Nanobody design against an Arcticibacter DUF2383 domain-containing protein

Target, a DUF2383 domain-containing protein from Arcticibacter: MILQMNNDETSKELSAIEKLLSYSLEEVSIFDKLAEDKTSGKFRSTFARYSFLREQHAMSIKFYLRSRGLCLKKVSEGLTKQNGHSWKELKAALERSDYDAIARITGQAADTTVTLYEDALKNALTTDASMYKMLSEHLQQIRKMNTYAS

Starting binder, a 124-residue nanobody (VHH): EVQLVESGGGLVQPGGSLRLSCAASGRISSTGDMGWYRQAPGKGRELVAGIVVRSGYPGYADSVKGRFTISRDNAKNTLYLQMNSLRPEDTAVYYCAFWGFNSVVVGRDGNDYWGQGTLVTVSS

This is the structural model for those sequences.
Amino acid sequence: MILQMNNDETSKELSAIEKLLSYSLEEVSIFDKLAEDKTSGKFRSTFARYSFLREQHAMSIKFYLRSRGLCLKKVSEGLTKQNGHSWKELKAALERSDYDAIARITGQAADTTVTLYEDALKNALTTDASMYKMLSEHLQQIRKMNTYAS
Amino acid sequence: EVQLVESGGGLVQPGGSLRLSCAASGRISSTGDMGWYRQAPGKGRELVAGIVVRSGYPGYADSVKGRFTISRDNAKNTLYLQMNSLRPEDTAVYYCAFWGFNSVVVGRDGNDYWGQGTLVTVSS
């Protein structure tokens, strides 16, 4: 069975897991680019480590969905639009070494990731124990990285 | 236009090993994933292993974890599946696949490409 976003033209919203995967793929792309960008300065290694972790998480989610015969439609551009402005702001803050702005924006990005995981975990709690376990392990790793870095 | 051609299948005794290859003719996008599926007689298609093209990060089905290793040679544009400790239940036609970074959609505009398959038989 191949999972598609609802075929009904009146129901176009992404499920919690689809939103999480979409945002995770965006995080991987953006932080990979920032890790290679010299304007990121001392944050290049942190961005690389975060990007690698999120790529591992995204691959695990994709693998899980594919193993169940589930398939995502092309990812919503709405999530990309919502986050595109914040990434431009982060790049500007890096260029001017505004460490307070860098901390605020990366913190907001991390909070968004945690919120998306929590939403997906609520859905999985009563319906899919394997997914619940996988997502819980991801969230634990993210929280450990954030706590260690702060 | 991408063609995927699998090779390396054959007959092997339980506990044996085989290495499958998937040669790509054409450009594989670095933003995608590649993987191996298998289909046993009378059963549905099962994802076995996947790999992120850009980074080489792998994923495995629980049934093969620890026994199979997926890898890719960028210079040869070739995907590999090293299968060790083979069991009769690994008997299947194995298919190479490619799909896009942000999509798992199968259909008219999908990013999925499939090979024709290579048969692996593990005799009991």
């Amino acid at each position: 069975m191949i999972l598609q976003m609802n075929n009904d033209e009146t129901s176009k919203e992404l499920s919690a897991i689809e939103k999480l995967l979409s945002y995770s793929l965006e995080e991987v792309s953006i932080f990979d680019k920032l890790a290679e960008d010299k304007t990121s300065g001392k944050f290049r290694s942190t961005f690389a480590r975060y990007s690698f972790l999120r790529e591992q998480h995204a691959m695990s989610i994709k693998f899980y969905l594919r193993s169940r015969g589930l398939c995502l439609k092309k990812v919503s551009e709405g999530l990309t639009k919502q986050n595109g402005h914040s990434w431009k702001e982060l790049k500007a803050a890096l260029e001017r070494s505004d460490y307070d702005a860098i901390a605020r924006i990366t913190g907001q990005a991390a909070d968004t990731t945690v919120t998306l995981y929590e939403d997906a975990l609520k859905n999985a709690l009563t319906t899919d124990a394997s997914m619940y376990k996988m997502l819980s392990e991801h969230l634990q790793q993210i929280r450990k990285m954030n706590t260690y870095a702060s | 236009e991408v063609q995927l051609v699998e090779s390396g299948g054959g007959l092997v005794q339980p506990g044996g090993s085989l290495r499958l290859s998937c040669a790509a003719s054409g450009r594989i996008s670095s933003t995608g994933d590649m993987g191996w599926y298998r289909q046993a007689p009378g059963k549905g298609r099962e994802l076995v292993a996947g790999i992120v093209v850009r980074s080489g990060y792998p994923g495995y089905a629980d049934s093969v974890k620890g026994r199979f290793t997926i890898s890719r040679d960028n210079a040869k544009n070739t995907l590999y599946l090293q299968m060790n400790s083979l069991r009769p239940e690994d008997t299947a036609v194995y298919y190479c696949a490619f799909w896009g970074f942000n999509s798992v959609v199968v259909g008219r505009d999908g990013n999925d490409y499939w090979g024709q398959g290579t048969l692996v038989t593990v005799s009991s």

The site is mostly helical, with a loop at target residues 70 to 72. It mixes nonpolar side chains, including Leu25, Met59, Phe63 and Leu72, with the acidic Asp32 and Glu55 and the basic Lys62 and Arg66. Numbering is sequential along each chain and follows no antibody scheme. All structures and binding outcomes here are predictions, with nothing measured.

Trial 1 makes D33S in the starting binder, the initial running best. Binder Asp33, in CDR1, forms a salt bridge with target Lys62. In this binder, the change is predicted to reduce binding sharply. No reliable pose emerges, probably because a short, neutral serine cannot replace the carboxylate that pairs with the lysine.

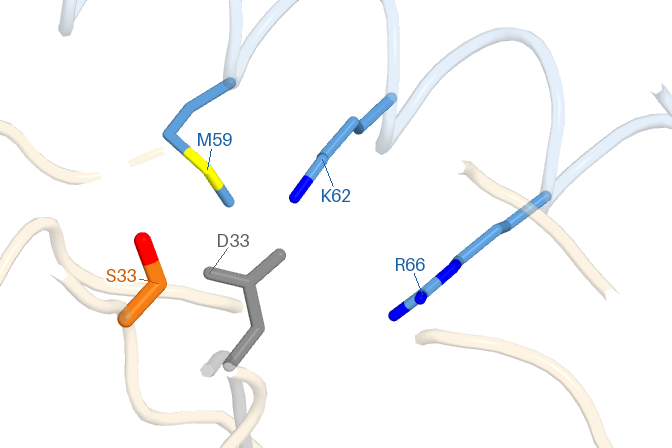
D33S, with the old side chain gray, the new one orange, and target Met59, Lys62 and Arg66 blue. Only one of the repeated predictions is pictured each time, with dashes for its possible hydrogen bonds; the text goes by what most predictions agree on, which may be fewer bonds.

Trial 2, D33Q/F101M/N102F, replaces the same aspartate along with CDR3 Phe101 and Asn102, which both rest on target Leu25. With these changes, the complex is expected to form far less readily. Its geometry is uncertain. Losing the charge at binder position 33 could be enough, so the CDR3 changes cannot be judged separately.

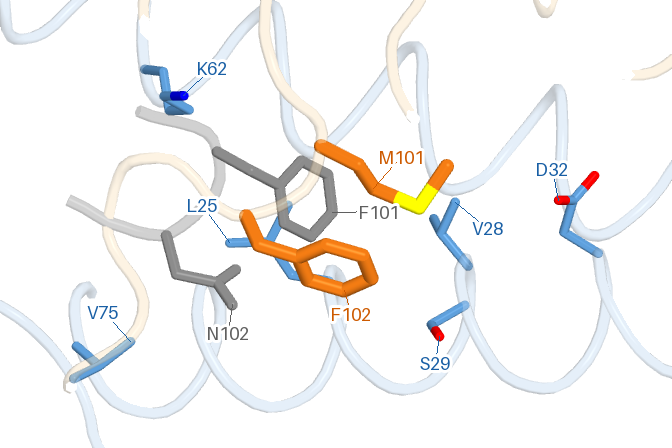
F101M/N102F, shown with target Leu25, Val28, Ser29 and Lys62.

Trial 3 is G50Y/N102Y/V105D. CDR2 Gly50 grazes target Met59 and Phe63, while in CDR3 Asn102 meets target Leu25 and Val105 shares a backbone hydrogen bond with target Leu72. The modelled variant is far inferior to the running best and cannot be placed with confidence. Tyrosine's bulk, or a charge beside a nonpolar loop residue, may be responsible.

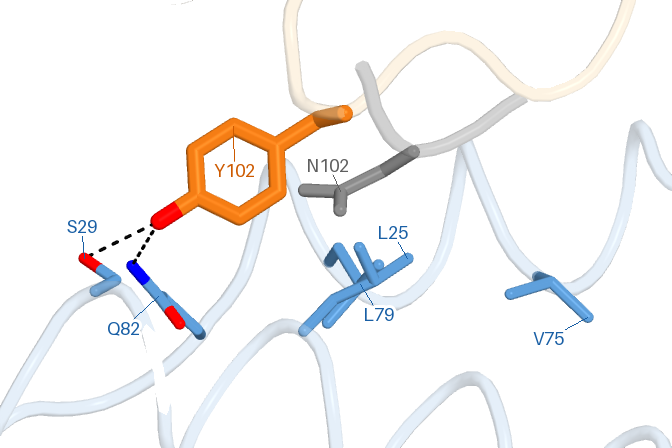
N102Y, shown with target Leu25, Ser29, Val75 and Leu79.

Trial 4 is Y57S/F101W/V104I. CDR2 Tyr57 lies against target Gln56 and Met59, binder Phe101 against target Leu25, and CDR3 Val104 against target Cys71 and Leu72. Relative to the running best, the set is predicted to give a much poorer binder. No clear pose results. Removing the tyrosine ring may cost packing, or the larger CDR3 residues may fit badly.

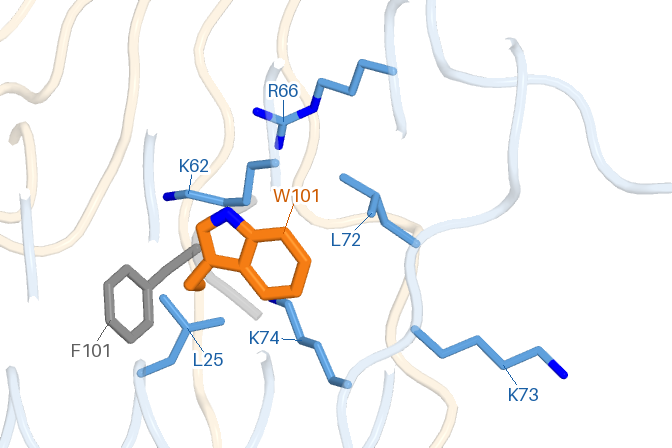
F101W, shown with target Leu25, Lys62, Arg66 and Leu72.

Trial 5 is S55F/G59R/S103G. In CDR2, Ser55 hydrogen-bonds to target Glu55 and Gly59 skims target Met59 and Phe63; CDR3 Ser103 just reaches target Leu72. Together the changes greatly reduce computed binding. The binder has no dependable placement, perhaps because phenylalanine and arginine crowd spaces that held small residues.

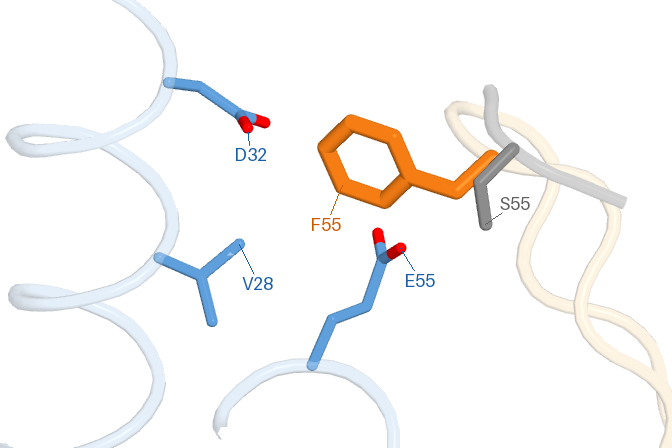
S55F, with the variant laid onto the earlier design's pose beside target Val28, Asp32 and Glu55.

Trial 6, S103I, changes only the CDR3 serine at the edge of target Leu72. The complex is expected to form about as readily, and the change is not kept. The isoleucine packs against target Leu21, Leu72 and Lys73, and the contacts do not explain why this brings no gain.

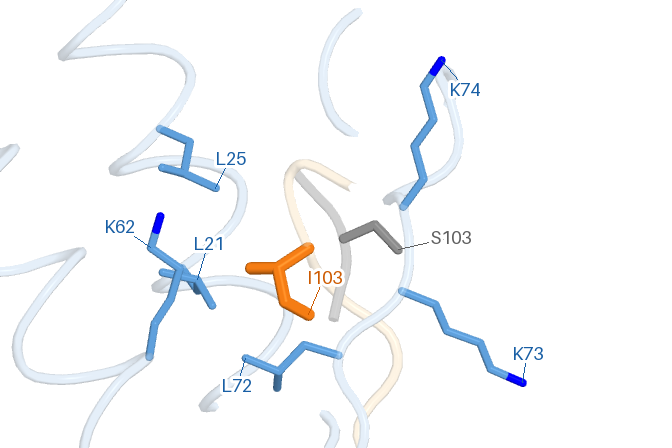
S103I, shown with target Leu21, Leu72 and Lys73.

Trial 7, I51Y, replaces a CDR2 isoleucine in marginal contact with target Met59. In predicted binding, it leaves the binder far inferior to the running best. No trustworthy pose is found. So slight a contact hardly explains this, but the position usually faces into a nanobody's core, where tyrosine might distort CDR2.

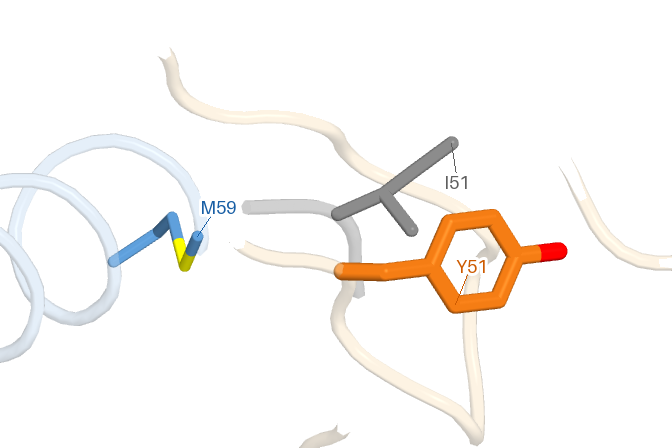
I51Y, shown with target Met59.

Trial 8, V52I/S55A/Y57F, stays within CDR2. Val52 sits on target Met59, Ser55 bonds to target Glu55, and Tyr57 covers target Gln56 and Met59. Compared with the running best, the variant is modelled as a much poorer binder. Its placement is unresolved. Though conservative, the changes remove hydroxyls and add bulk over the methionine, and either could matter.

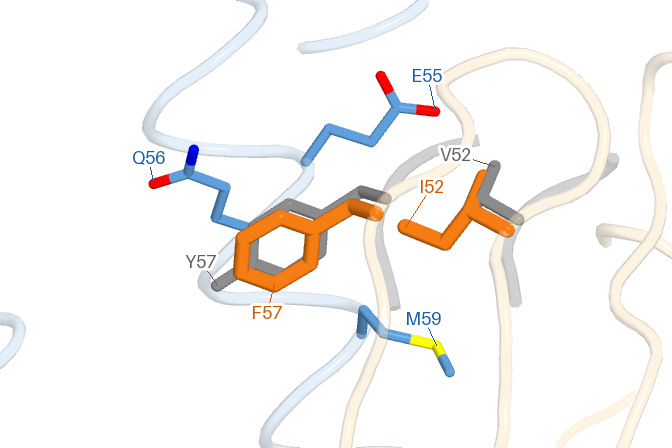
V52I/Y57F, shown with target Glu55, Gln56 and Met59.

Trial 9 is G50L/G59R/S103N. Both binder glycines lightly touch target Met59 and Phe63, as the serine does target Leu72. In this binder, the combination reduces predicted binding. The pose is again uncertain; two large side chains may overfill the space above the same helical patch.

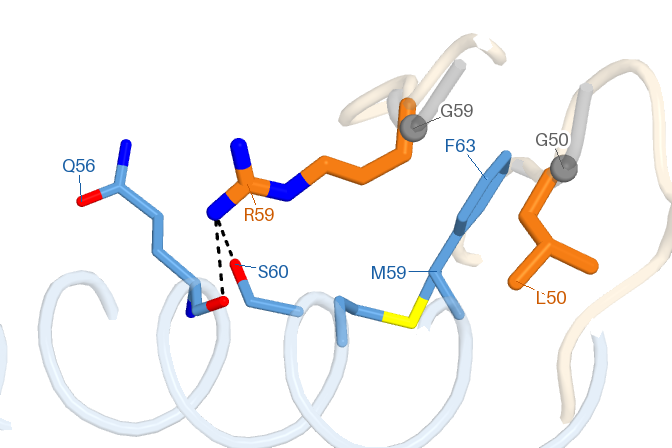
G50L/G59R, shown with target Gln56, Met59, Ser60 and Phe63.

Trial 10, V104T, alters the CDR3 valine that nestles against target Cys71 and Leu72 and pairs its backbone with the latter's. After this change, the complex is expected to form less readily. The pose shifts, the threonine holds no lasting contact, and binder framework Leu47 leaves target Ser67. Threonine is shaped like valine, so its polarity is the likely problem.

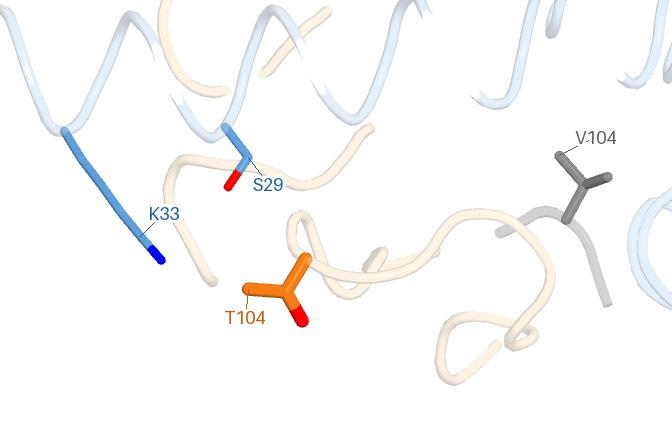
V104T, with the old binder laid onto the new pose beside target Ser29 and Lys33.

Trial 11, G59V, adds a side chain where a CDR2 glycine only brushes target Met59 and Phe63. The resulting binder is predicted to be superior to the running best and takes its place. Binder Val59 packs against both residues, suggesting that a compact nonpolar group fills a gap over this hydrophobic patch.

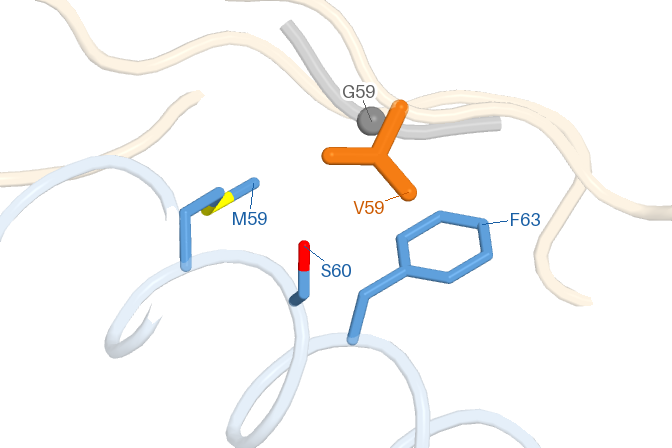
G59V, shown with target Met59, Ser60 and Phe63.

Trial 12 adds W99H to the G59V design, in which CDR3 Trp99 leans on target Arg66. Relative to the running best, this gives a better predicted binder, and it is carried forward. Histidine keeps the arginine contact. Binder Tyr57 gains a hydrogen bond to target Ser60, and binder Phe101 a backbone hydrogen bond to target Lys62, while binder Leu47 and Val59 lose their packing on target Ser67 and Met59 respectively. The smaller ring may let the loops settle into better hydrogen-bonding positions.

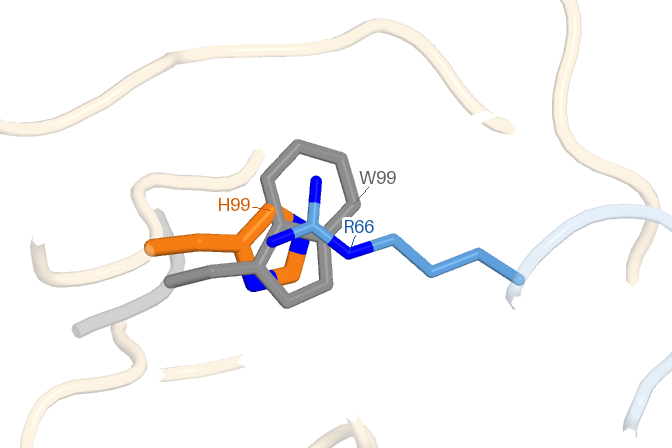
W99H, shown with target Arg66.

Trial 13 is V104A. Binder Val104 now sits among target Leu21, Leu65, Leu72 and Val75, with a backbone hydrogen bond to target Arg66. The change reduces modelled binding and is dropped. Alanine retains only the contact with target Leu72, and is probably too small to fill this nonpolar hollow.

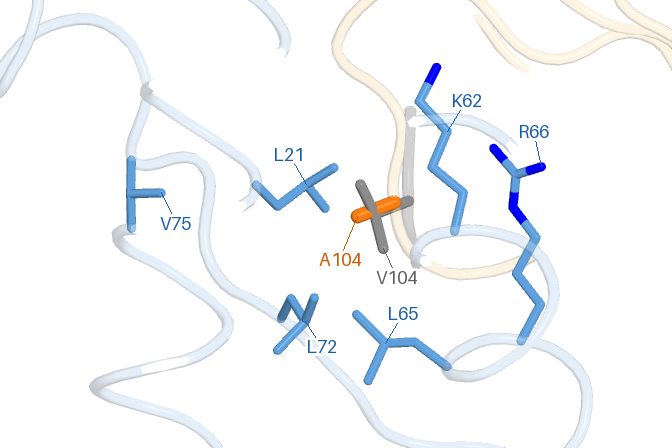
V104A, shown with target Leu21, Leu65, Arg66, Leu72 and Val75.

Trial 14 is S30Y/T31L/R108A. CDR1 Ser30 and Thr31 make no persistent target contact, and CDR3 Arg108 scarcely meets target Leu72 and Lys73. With these changes, the complex is expected to form more readily, and all three join the running best. Binder Tyr30 hydrogen-bonds to target Asp32, Leu31 grazes target Val28, Asp32 and Glu55, and Ala108 has no stable contact. Binder Leu47 regains target Ser67 and binder Arg54 bonds to the backbone of target Ser51, though binder Ser55 loses its bond to target Glu55. Tyrosine's reach may help, as may removing a positive charge near a target lysine, but no change is tested alone.

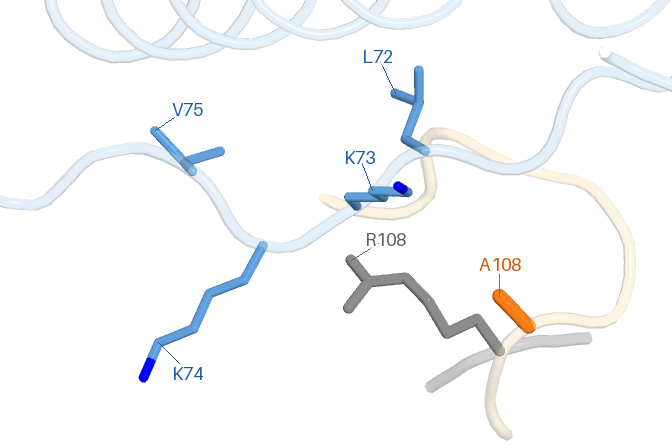
R108A, shown with target Leu72, Lys73, Lys74 and Val75.

Trial 15 is R54N. CDR2 Arg54 forms salt bridges with target Asp32 and Glu55, hydrogen-bonds to target Ser51 and lies along target Phe52. In computed binding, the variant is far inferior to the running best. Asparagine hardly reaches the acidic pair. Binder Ser55, Val59 and Val104 recover contacts with target Glu55, Met59 and Val75 respectively, but these apparently cannot make up for arginine's charge and length.

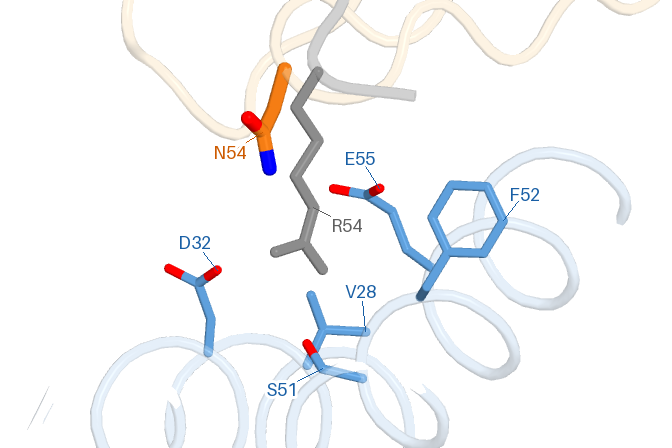
R54N, shown with target Asp32, Ser51, Phe52 and Glu55.

Trial 16 is V59S/S103T/V104P. Binder Val59 rests on target Phe63, binder Ser103 and Val104 make backbone hydrogen bonds to target Arg66, and Val104 also contacts target Leu21 and Leu72. The variant is predicted to be a roughly equivalent binder, so the running best stays. Serine and threonine preserve their predecessors' contacts, while proline, which lacks a backbone NH, keeps only target Leu72. Binder Phe101 picks up target Ser29, and binder Leu47 loses target Ser67. Proline may offset lost contacts by stiffening CDR3, though its effect is not isolated.

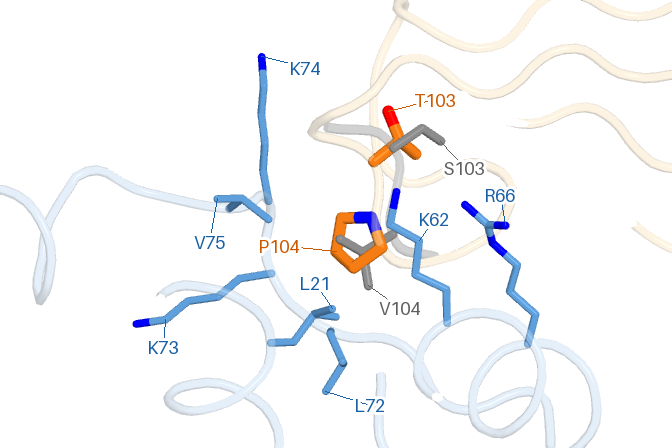
S103T/V104P, shown with target Leu21, Arg66 and Leu72.

The best design overall carries S30Y/T31L/G59V/W99H/R108A. Its interface is modelled with confidence, and it is predicted to bind far better than the starting binder.

Final sequence: EVQLVESGGGLVQPGGSLRLSCAASGRISYLGDMGWYRQAPGKGRELVAGIVVRSGYPVYADSVKGRFTISRDNAKNTLYLQMNSLRPEDTAVYYCAFHGFNSVVVGADGNDYWGQGTLVTVSS

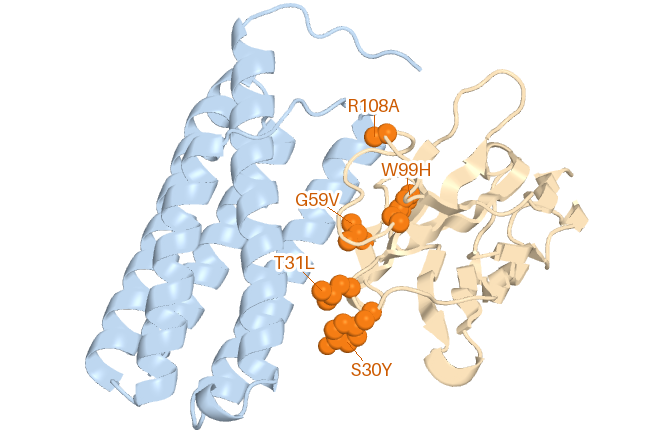
The final complex, with the target pale blue, the binder pale orange, and side chains that differ from the start as orange spheres.

The predictions favor a binder that matches both charged patches: Asp33 against target Lys62 and Arg66, and a long, positive Arg54 against target Asp32 and Glu55. Over target Met59 and Phe63, they favor keeping binder Val52 and Tyr57 and placing a compact side chain at 59, where valine improves on glycine and serine is tolerated in one combination. Histidine is preferred to tryptophan at binder position 99. Binder Phe101 covers target Leu25 and Val28, and at position 104 valine suits the target's leucines better than alanine or threonine, with proline tolerated alongside other changes. Binder Tyr30, Leu31 and Ala108 are favored as a set.

The predictions argue against neutralizing binder position 33 or 54, or putting tyrosine at 51. Bulky residues at 50 and 55 and arginine at 59 are also suspect, although they appear only in combinations. Extra contact alone, as with isoleucine at 103, need not improve predicted binding.